# Swaps in an antibody Fv modelled against bacterial glutaredoxin

Target, bacterial glutaredoxin (residues given without a prefix): MKIQIYTTQICPFCTAAKQLLSSKALPFDEIKVDNNPNLRAEMERLSGQYTVPQIWVSGSHVGGYTDLVECDRSGRLDAMLDD

Starting Fv (heavy chain H: and light chain L:, each numbered sequentially): VH: DVQLQESGPSLVKPSQTLSLTCSVTGDTKTVELWSWIRKFPGNRLEYMGFVDDEDDTEYNPSLKSRISITRDTSKNQYYLDLNSVTTEDTATYYCANYFGDYWGQGTLVTVSA VL: DIVLTQSPATLSVTPGNSVSLSCRASQSIAYLLHWYQQKSHESPRLLIKYGYIRASGIPSRFSGSGSGTDFTLSINSVETEDFGMYFCQQAADNIGTFGGGTKLEIK

Predicted starting complex, target first:
Amino acid sequence: MKIQIYTTQICPFCTAAKQLLSSKALPFDEIKVDNNPNLRAEMERLSGQYTVPQIWVSGSHVGGYTDLVECDRSGRLDAMLDD
Amino acid sequence: DVQLQESGPSLVKPSQTLSLTCSVTGDTKTVELWSWIRKFPGNRLEYMGFVDDEDDTEYNPSLKSRISITRDTSKNQYYLDLNSVTTEDTATYYCANYFGDYWGQGTLVTVSA
Amino acid sequence: DIVLTQSPATLSVTPGNSVSLSCRASQSIAYLLHWYQQKSHESPRLLIKYGYIRASGIPSRFSGSGSGTDFTLSINSVETEDFGMYFCQQAADNIGTFGGGTKLEIK
């Protein structure tokens, strides 16, 4: 899928990001890093961030939940998905 | 669709344990986190806690060690136990999913001698 | 501790007019705020989730705005079925606390 999101279970910002994507009917791959230090380290290597969520759209790192909201409300999210 | 129904006693004596059951029917696979919320006289809502799909729980600190939320997946039920009740625990108790999309109809529990 | 302060405590409105209800958070919670309606003898009903996303089946006259610490629920052209209690809930903690509520009543 064009969207990937790294998450943990019981993560308010992760839940908010997924709800935003679902509200726009946008499919995504969820990558859960719970109890998986290698996968969490890979997320950090790819994003430069220790925290969840981390979101990619069409291969580009968008950032966390607040970055996703700004990306969406500016129209950039839709533009990235039209590529 | 998901339907939730609370059941249990409507009257509990002080110092006893309040025990409620939430029965869930319908498409239960769409709901993974289960919560209890209560509404006091005077329209104040209190989020009591939840249980997730790995039986991990989180509780409102105001309830400390008095609260226990458990579930039985074979029965599609989840439970609230509130220990050592006082008259201040008189409230309408709701079960709901964590995200607030589905609520039971509520059950009034009165704590009185 | 995240404290939500709702104002006004009571809001009187003539049907057909528009209103705005306020919820203020004691610290920034980004967009992590929900709005609920509760009429007498009914369960709470989710209206708006995550600041601005309308819940399924909620009429378009309801909208949410704001972020950070200041949030608004707007009801355009209030209908008679809209009277009742309105609560905000923060979603920044796993245990999301509620505001004290605003009563919307007929003027």
């Amino acid at each position: 899928m064009k969207i990937q999101i790294y998450t943990t279970q019981i993560c308010p910002f992760c839940t908010a990001a997924k709800q935003l994507l679902s509200s726009k009917a946008l499919p995504f791959d969820e990558i859960k890093v719970d109890n998986n230090p290698n996968l969490r380290a890979e997320m950090e290597r790819l994003s430069g961030q220790y925290t969840v969520p981390q979101i990619w759209v069409s291969g580009s790192h968008v950032g966390g939940y607040t970055d996703l909201v700004e990306c969406d409300r500016s129209g950039r999210l839709d533009a990235m998905l039209d590529d | 669709d998901v339907q939730l129904q609370e059941s249990g006693p409507s009257l509990v004596k002080p110092s006893q344990t309040l025990s409620l059951t939430c029965s869930v029917t319908g498409d239960t696979k769409t709901v993974e986190l289960w919560s209890w919320i209560r509404k006091f006289p005077g329209n104040r809502l209190e989020y009591m806690g939840f249980v997730d799909d790995e039986d991990d729980t989180e509780y409102n600190p105001s309830l400390k060690s008095r609260i226990s939320i458990t579930r039985d997946t074979s029965k599609n039920q989840y439970y609230l136990d509130l220990n050592s009740v006082t008259t201040e625990d008189t409230a309408t108790y709701y079960c709901a999913n964590y995200f607030g999309d589905y609520w039971g109809q509520g059950t009034l529990v009165t704590v009185s001698a | 501790d995240i404290v939500l302060t709702q104002s006004p405590a009571t809001l009187s409105v003539t049907p057909g007019n528009s209103v705005s209800l306020s919820c203020r958070a004691s610290q920034s919670i980004a967009y992590l705020l929900h709005w609920y309606q509760q009429k007498s003898h009914e369960s709470p009903r989710l209206l708006i989730k995550y600041g601005y996303i309308r819940a399924s089946g909620i009429p378009s006259r309801f909208s949410g705005s704001g972020s950070g610490t200041d949030f608004t629920l707007s009801i355009n052209s209030v209908e008679t079925e809209d009277f009742g209690m309105y609560f905000c809930q923060q979603a920044a903690d796993n245990i999301g606390t509620f505001g004290g509520g605003t009563k919307l009543e007929i003027k």

All structures and binding outcomes here were computed, and none was measured.

## Trial 1

The first swaps were H:Y98→Q in CDR-H3 and L:G51→D in CDR-L2, neither at a position with steady target contact. Together they were predicted to be strongly stabilizing for binding, and the variant became the parent sequence.

H:Q98 still made no steady contact, but neighboring H:F99 gained packing against Q19. L:D51 just reached R73, where a negative charge is plausibly welcome. Such modest changes do not fully explain so large a gain.

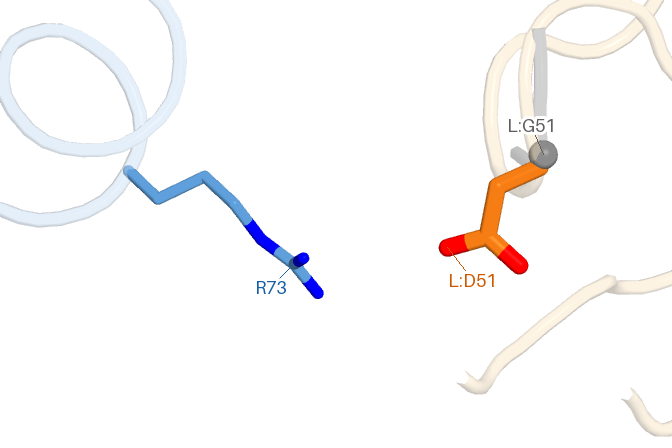
L:G51→D beside R73, with the old side chain gray, the new one orange and the target's residues blue. In every panel, a dashed line is a polar contact in that particular model; a bond that most other predictions lack is treated as absent in the text.

## Trial 2

L:Y52→D replaced a ring lying against V69 and R73, while L:N94→Y enlarged a CDR-L3 residue touching I10. Following these swaps, the Fv was predicted to bind far more weakly.

The model could not place it reliably. Lost aromatic packing or crowding near I10 could each be responsible.

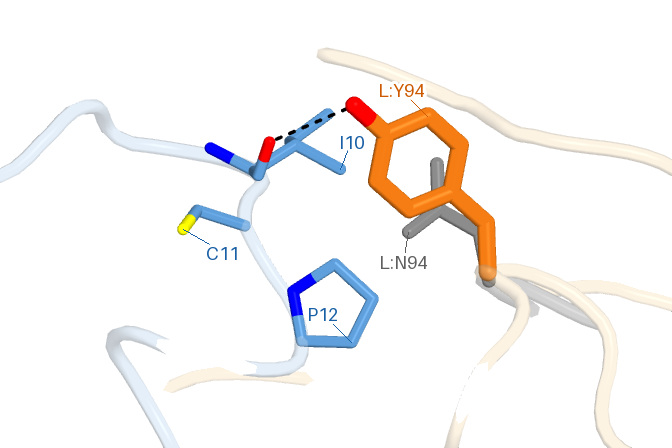
L:N94→Y with target residues I10, C11 and P12.

## Trial 3

L:I53→F altered the CDR-L2 contact with L20 and S23, and L:D93→R reversed a charge that grazed P12. Compared with the parent sequence, the pair was predicted to reduce affinity sharply.

No dependable arrangement emerged. A rigid ring may fit poorly against L20, though the charge reversal could also have mattered.

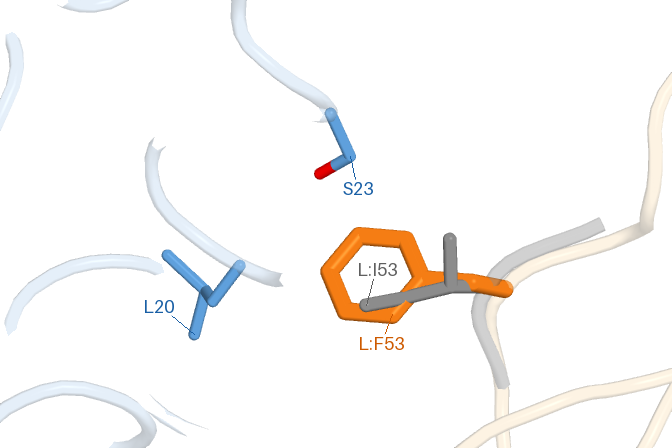
L:I53→F with target residues L20 and S23.

## Trial 4

L:L32→Q came with L:Y50→L. The CDR-L1 leucine had rested on F13 and Y65, and the CDR-L2 tyrosine on A16 and Q19. The computed verdict was strongly destabilizing.

The binding geometry was left uncertain. Putting a polar amide against aromatic rings while removing the tyrosine's broad face probably undermined the center of the interface.

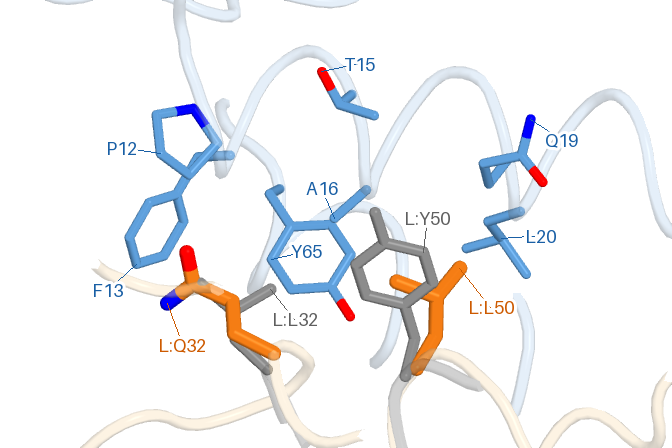
L:Y50→L and L:L32→Q laid onto the earlier design's pose, among P12, F13, T15, A16, Q19, L20 and Y65.

## Trial 5

H:F50→Y added a hydroxyl to the CDR-H2 ring on I10, and L:Y52→R replaced the tyrosine on V69 and R73. With both in place, modelled binding was weaker.

H:Y50 kept its I10 contact. L:R52 left V69 and brought its positive charge close to R73, making repulsion a likely cost. L:Y31 picked up R73, but L:I53 lost L20 and L:N94 lost I10.

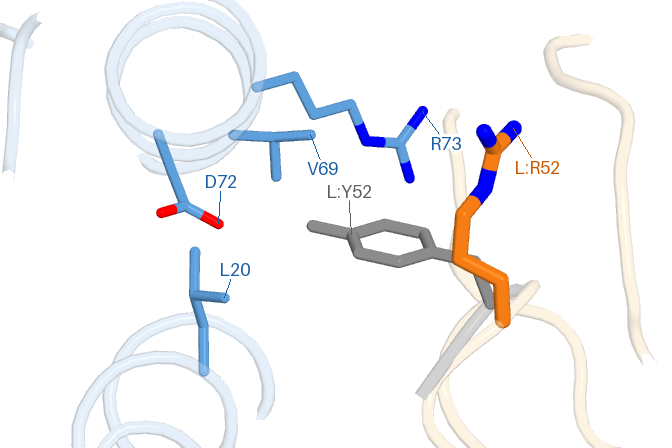
L:Y52→R with target residues L20, V69, D72 and R73.

## Trial 6

H:E54→T shortened a CDR-H2 residue lying against Q9, and L:I53→F again changed the contact with L20 and S23. This combination was expected to lower affinity greatly.

The complex could not be modelled with confidence. Seeing this with two different partner swaps casts suspicion on L:F53, although it was never tested alone.

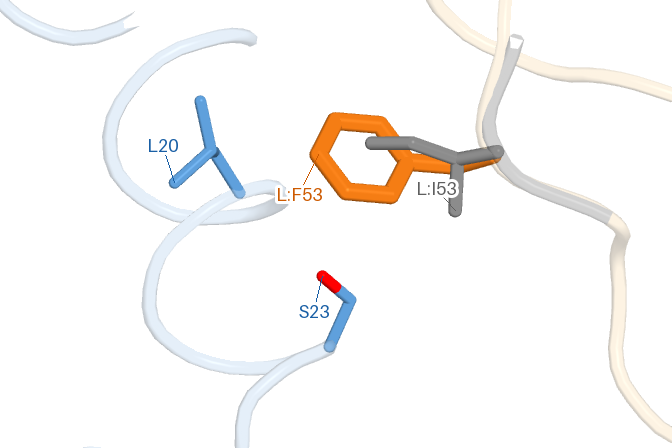
L:I53→F beside L20 and S23 of the target.

## Trial 7

L:L32→M and L:I53→M introduced methionines where branched side chains had met F13 and Y65, and L20 and S23, respectively. The prediction was stabilizing, and both swaps entered the parent sequence.

L:M32 reached P12 and A16 as well as F13 and Y65, while L:M53 kept L20 but not S23. L:Y31 gained a backbone hydrogen bond to Y65 and packing on E70. L:A92 took over from L:A30 against F13, and L:N94 left I10. Flexible, unbranched methionine may follow this hydrophobic surface better, though the two contributions cannot be separated.

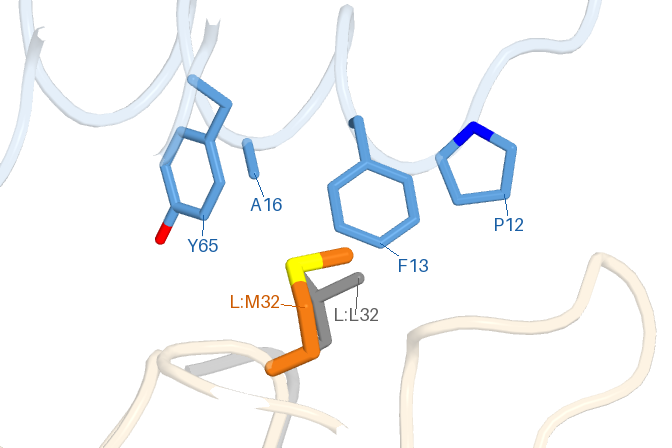
L:L32→M among P12, F13, A16 and Y65.

## Trial 8

H:F50→D and L:Y50→R put charges in place of the ring on I10 and the ring on A16 and Q19. Afterward, the Fv was predicted to bind much more weakly.

H:D50 had no steady partner, and L:R50 shifted to L20. H:D53 and H:E54 both lost Q9. New hydrogen bonds joined H:E32 to S22 and H:D56 to Q9, and H:E54 formed a salt bridge with K32, but these apparently could not repay the lost aromatic packing.

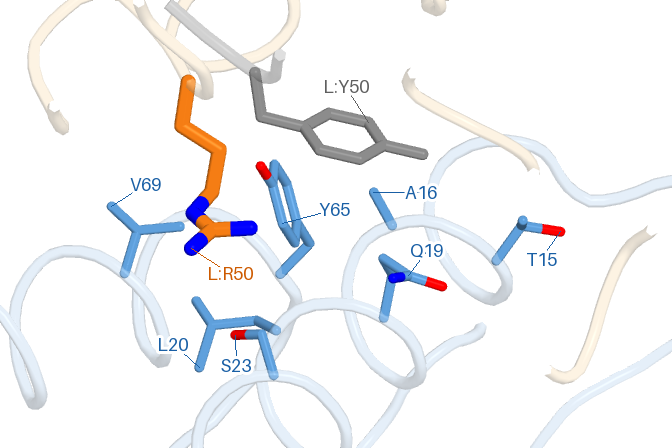
L:Y50→R with T15, A16, Q19, L20, S23, Y65 and V69.

## Trial 9

L:K49→E reversed a framework charge that lightly touched Q19, and L:N94→D made a residue resting on P12 acidic. Relative to the parent sequence, computed affinity fell.

L:E49 hydrogen-bonded to Q19 and packed against it, with L:M53 joining that packing, but L:D94 only brushed I10 and P12. L:Y31 lost its backbone bond to Y65 and its contacts with T66 and E70. The local gain at Q19 seems to have been outweighed elsewhere.

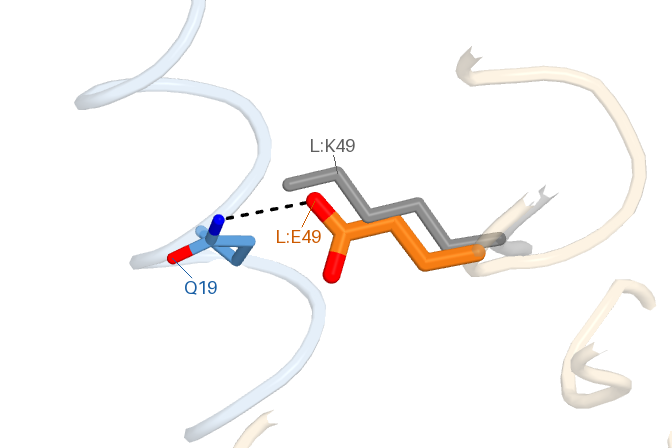
L:K49→E beside target residue Q19.

## Trial 10

L:D93→K and L:N94→D changed adjacent CDR-L3 residues, the first skimming P12 and the second packed against it. The modelled effect was heavily destabilizing.

Neither new residue held a steady contact, and H:D53 lost its hydrogen bond to Q9. Both variants carrying L:D94 fared worse, suggesting that a carboxylate suits the nonpolar I10–P12 surface poorly.

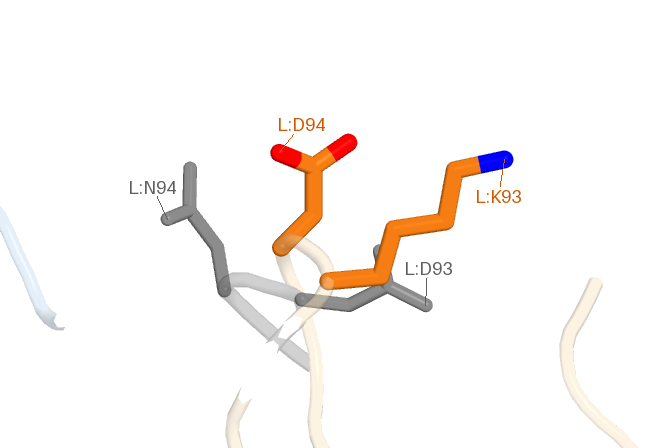
L:N94→D and L:D93→K, with the old binder laid onto the new pose and no target residue close enough to draw.

## Trial 11

L:K49→L removed the charge at the edge of Q19, while L:Y52→N shrank the side chain covering V69 and R73. Following the swaps, predicted binding was far weaker.

No trustworthy pose was found. As with aspartate earlier, a short polar residue at L:52 may leave V69 uncovered, and leucine cannot offer Q19 a side-chain hydrogen bond.

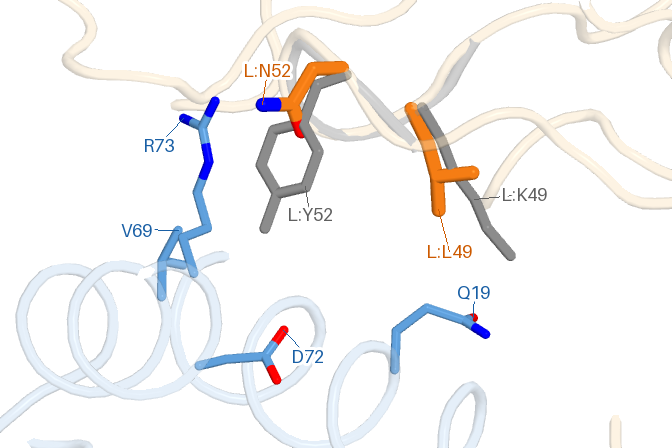
L:Y52→N and L:K49→L laid onto the earlier design's pose, with Q19, V69, D72 and R73.

## Trial 12

H:D53→S changed a hydrogen-bond partner of Q9, and L:Y52→H put a smaller ring where tyrosine met V69 and R73. The pair was predicted to roughly preserve affinity, and the parent sequence was retained.

H:S53 and H:E54 both came away from Q9, and L:Y31 lost its Y65 backbone bond and T66 contact. L:H52 gave up V69 but packed on R73 and hydrogen-bonded to it, which may have offset those losses.

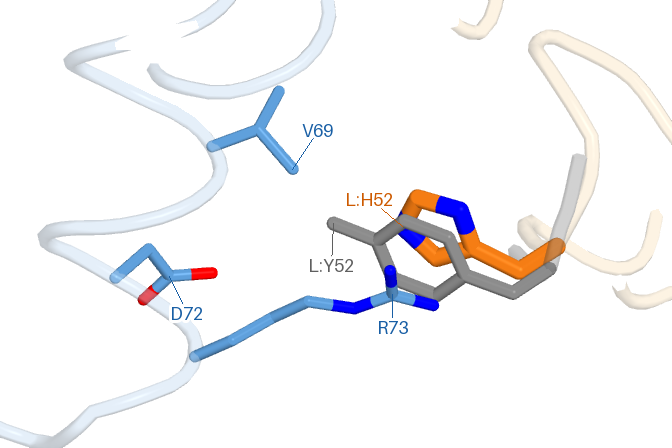
L:Y52→H with V69, D72 and R73.

## Trial 13

L:Y50→W enlarged the ring on A16 and Q19, while L:Y52→I removed the one on V69 and R73. The predicted verdict was destabilizing.

L:W50 added T15 and a hydrogen bond to Q19, while L:I52 kept only R73. L:D51 formed a salt bridge with R73, L:M53 reached S23, and L:Y31 traded E70 and its Y65 backbone bond for R73. H:F99 lost Q19. The bulkier indole may have displaced its neighbors, or the missing L:52 ring may have been the real cost.

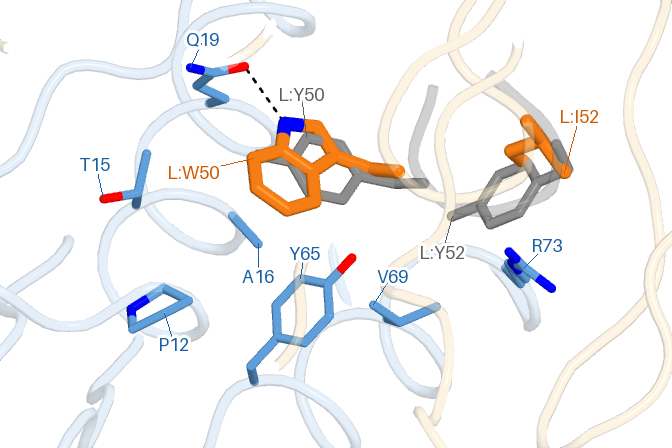
L:Y50→W and L:Y52→I with P12, T15, A16, Q19, Y65, V69 and R73.

## Trial 14

H:F99→L trimmed the CDR-H3 side chain on T15 and Q19, and L:D93→P placed proline at the fringe of P12. The resulting Fv was expected to bind much more weakly.

H:L99 kept only Q19, L:P93 had no steady contact, and H:D56 gained I10. Proline restricts the backbone and may have distorted CDR-L3, but this trial alone could not assign the loss.

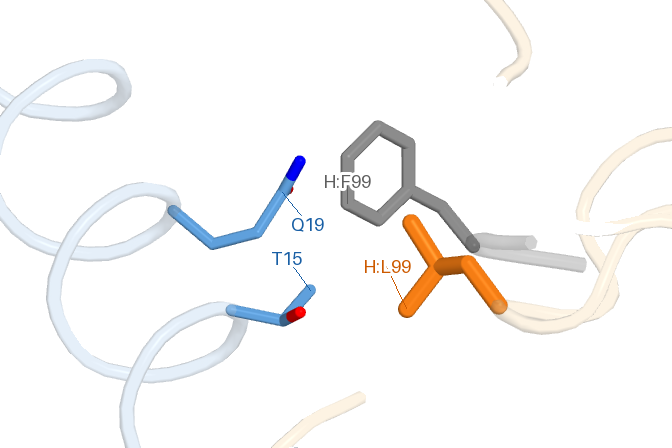
H:F99→L with target residues T15 and Q19.

## Trial 15

H:F99→L, again at the T15 and Q19 contact, was paired with L:D93→T at the edge of P12. Compared with the parent sequence, this was predicted to enhance affinity, and both swaps were carried forward.

H:L99 again held only Q19, and L:T93 brushed P12. L:Y31 lost its Y65 backbone bond and its T66 and E70 contacts, so the contacts do not explain the gain. Since this variant differed from the last only at L:93, threonine was clearly favored over proline, perhaps through loop shape.

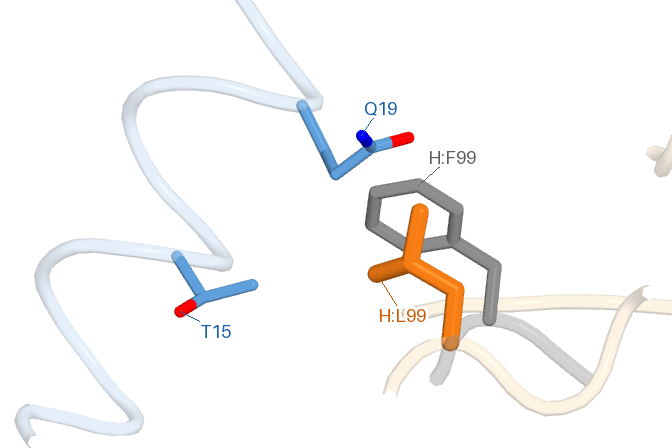
H:F99→L beside T15 and Q19.

## Trial 16

H:D52→E lengthened a CDR-H2 residue that grazed Q9 and I10, while H:D53→I replaced the aspartate hydrogen-bonded to Q9. The computed effect was about neutral, so the parent sequence stayed.

H:E52 packed against I10, whereas H:I53 only skimmed Q9. Added packing may have balanced the lost bond, or this edge may simply contribute little.

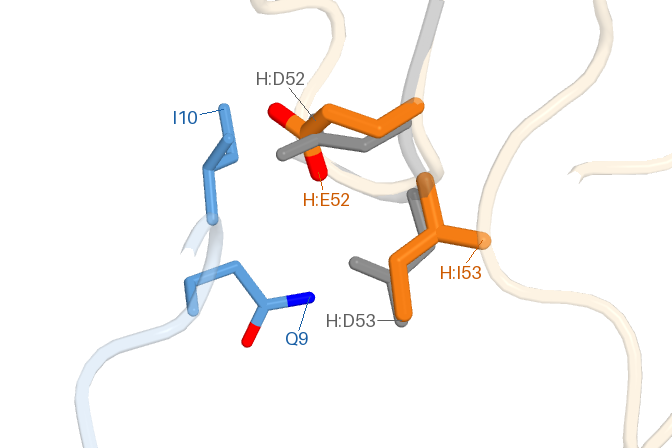
H:D52→E and H:D53→I with Q9 and I10.

## Trial 17

H:Q98→F restored a ring at a position just touching T15, and L:Y50→L replaced the tyrosine on A16 and Q19. Following these swaps, modelled binding was far weaker.

H:F98 made no steady contact and L:L50 kept both partners, so the contacts explain little. Still, both variants with L:L50 fell steeply, and the first trial's gain had accompanied removal of a ring at H:98, so either swap could have hurt.

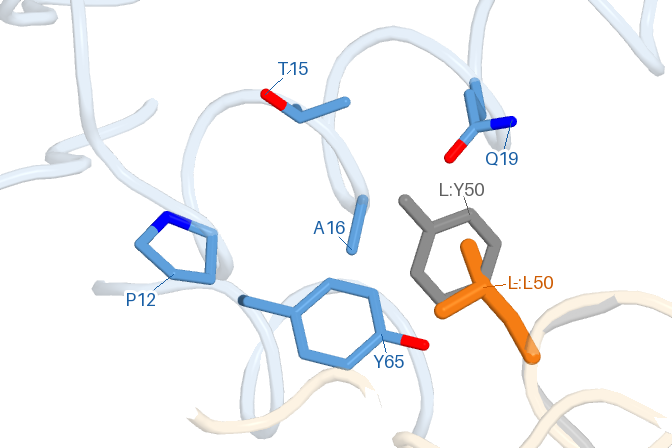
L:Y50→L with P12, T15, A16, Q19 and Y65.

## The final design

The best design came from trial 15, carrying H:Y98→Q, H:F99→L, L:L32→M, L:G51→D, L:I53→M and L:D93→T. It was predicted to bind far better than the starting Fv, with a confidently modelled interface.

Final sequence: VH: DVQLQESGPSLVKPSQTLSLTCSVTGDTKTVELWSWIRKFPGNRLEYMGFVDDEDDTEYNPSLKSRISITRDTSKNQYYLDLNSVTTEDTATYYCANQLGDYWGQGTLVTVSA VL: DIVLTQSPATLSVTPGNSVSLSCRASQSIAYMLHWYQQKSHESPRLLIKYDYMRASGIPSRFSGSGSGTDFTLSINSVETEDFGMYFCQQAATNIGTFGGGTKLEIK

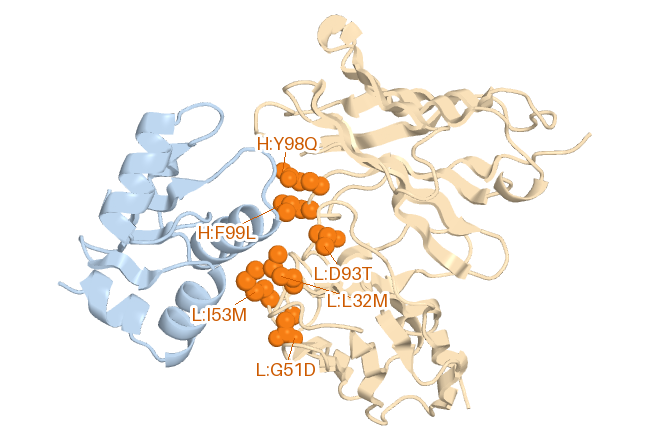
The whole final complex, with the target pale blue, the binder pale orange and side chains that differ from the start as orange spheres.

## What this target wants

The predictions favor light-chain hydrophobic and aromatic packing across the target's helices. Flexible methionines suit L:32, against P12, F13, A16 and Y65, and L:53, against Q19 and L20. Tyrosines cover Y65 and V69 from L:31, A16 and Q19 from L:50, and V69 and R73 from L:52, where histidine also appeared tolerable. L:A92 adds packing on F13, and L:K49 hydrogen-bonds to Q19.

On the heavy chain, the models favor phenylalanine at H:50 against I10 and glutamine at H:98, and accept leucine at H:99 against Q19. H:D53 and H:E54 meet Q9, although the H:D53 hydrogen bond seemed replaceable.

Because swaps came in pairs, most warnings are inferences. The predictions argue against replacing L:Y50, a polar residue at L:32, phenylalanine at L:53, and nonaromatic residues at L:52, including arginine facing R73. In CDR-L3 they favor neutral threonine and asparagine at L:93 and L:94, and disfavor proline or a positive charge at the former and aspartate or tyrosine at the latter.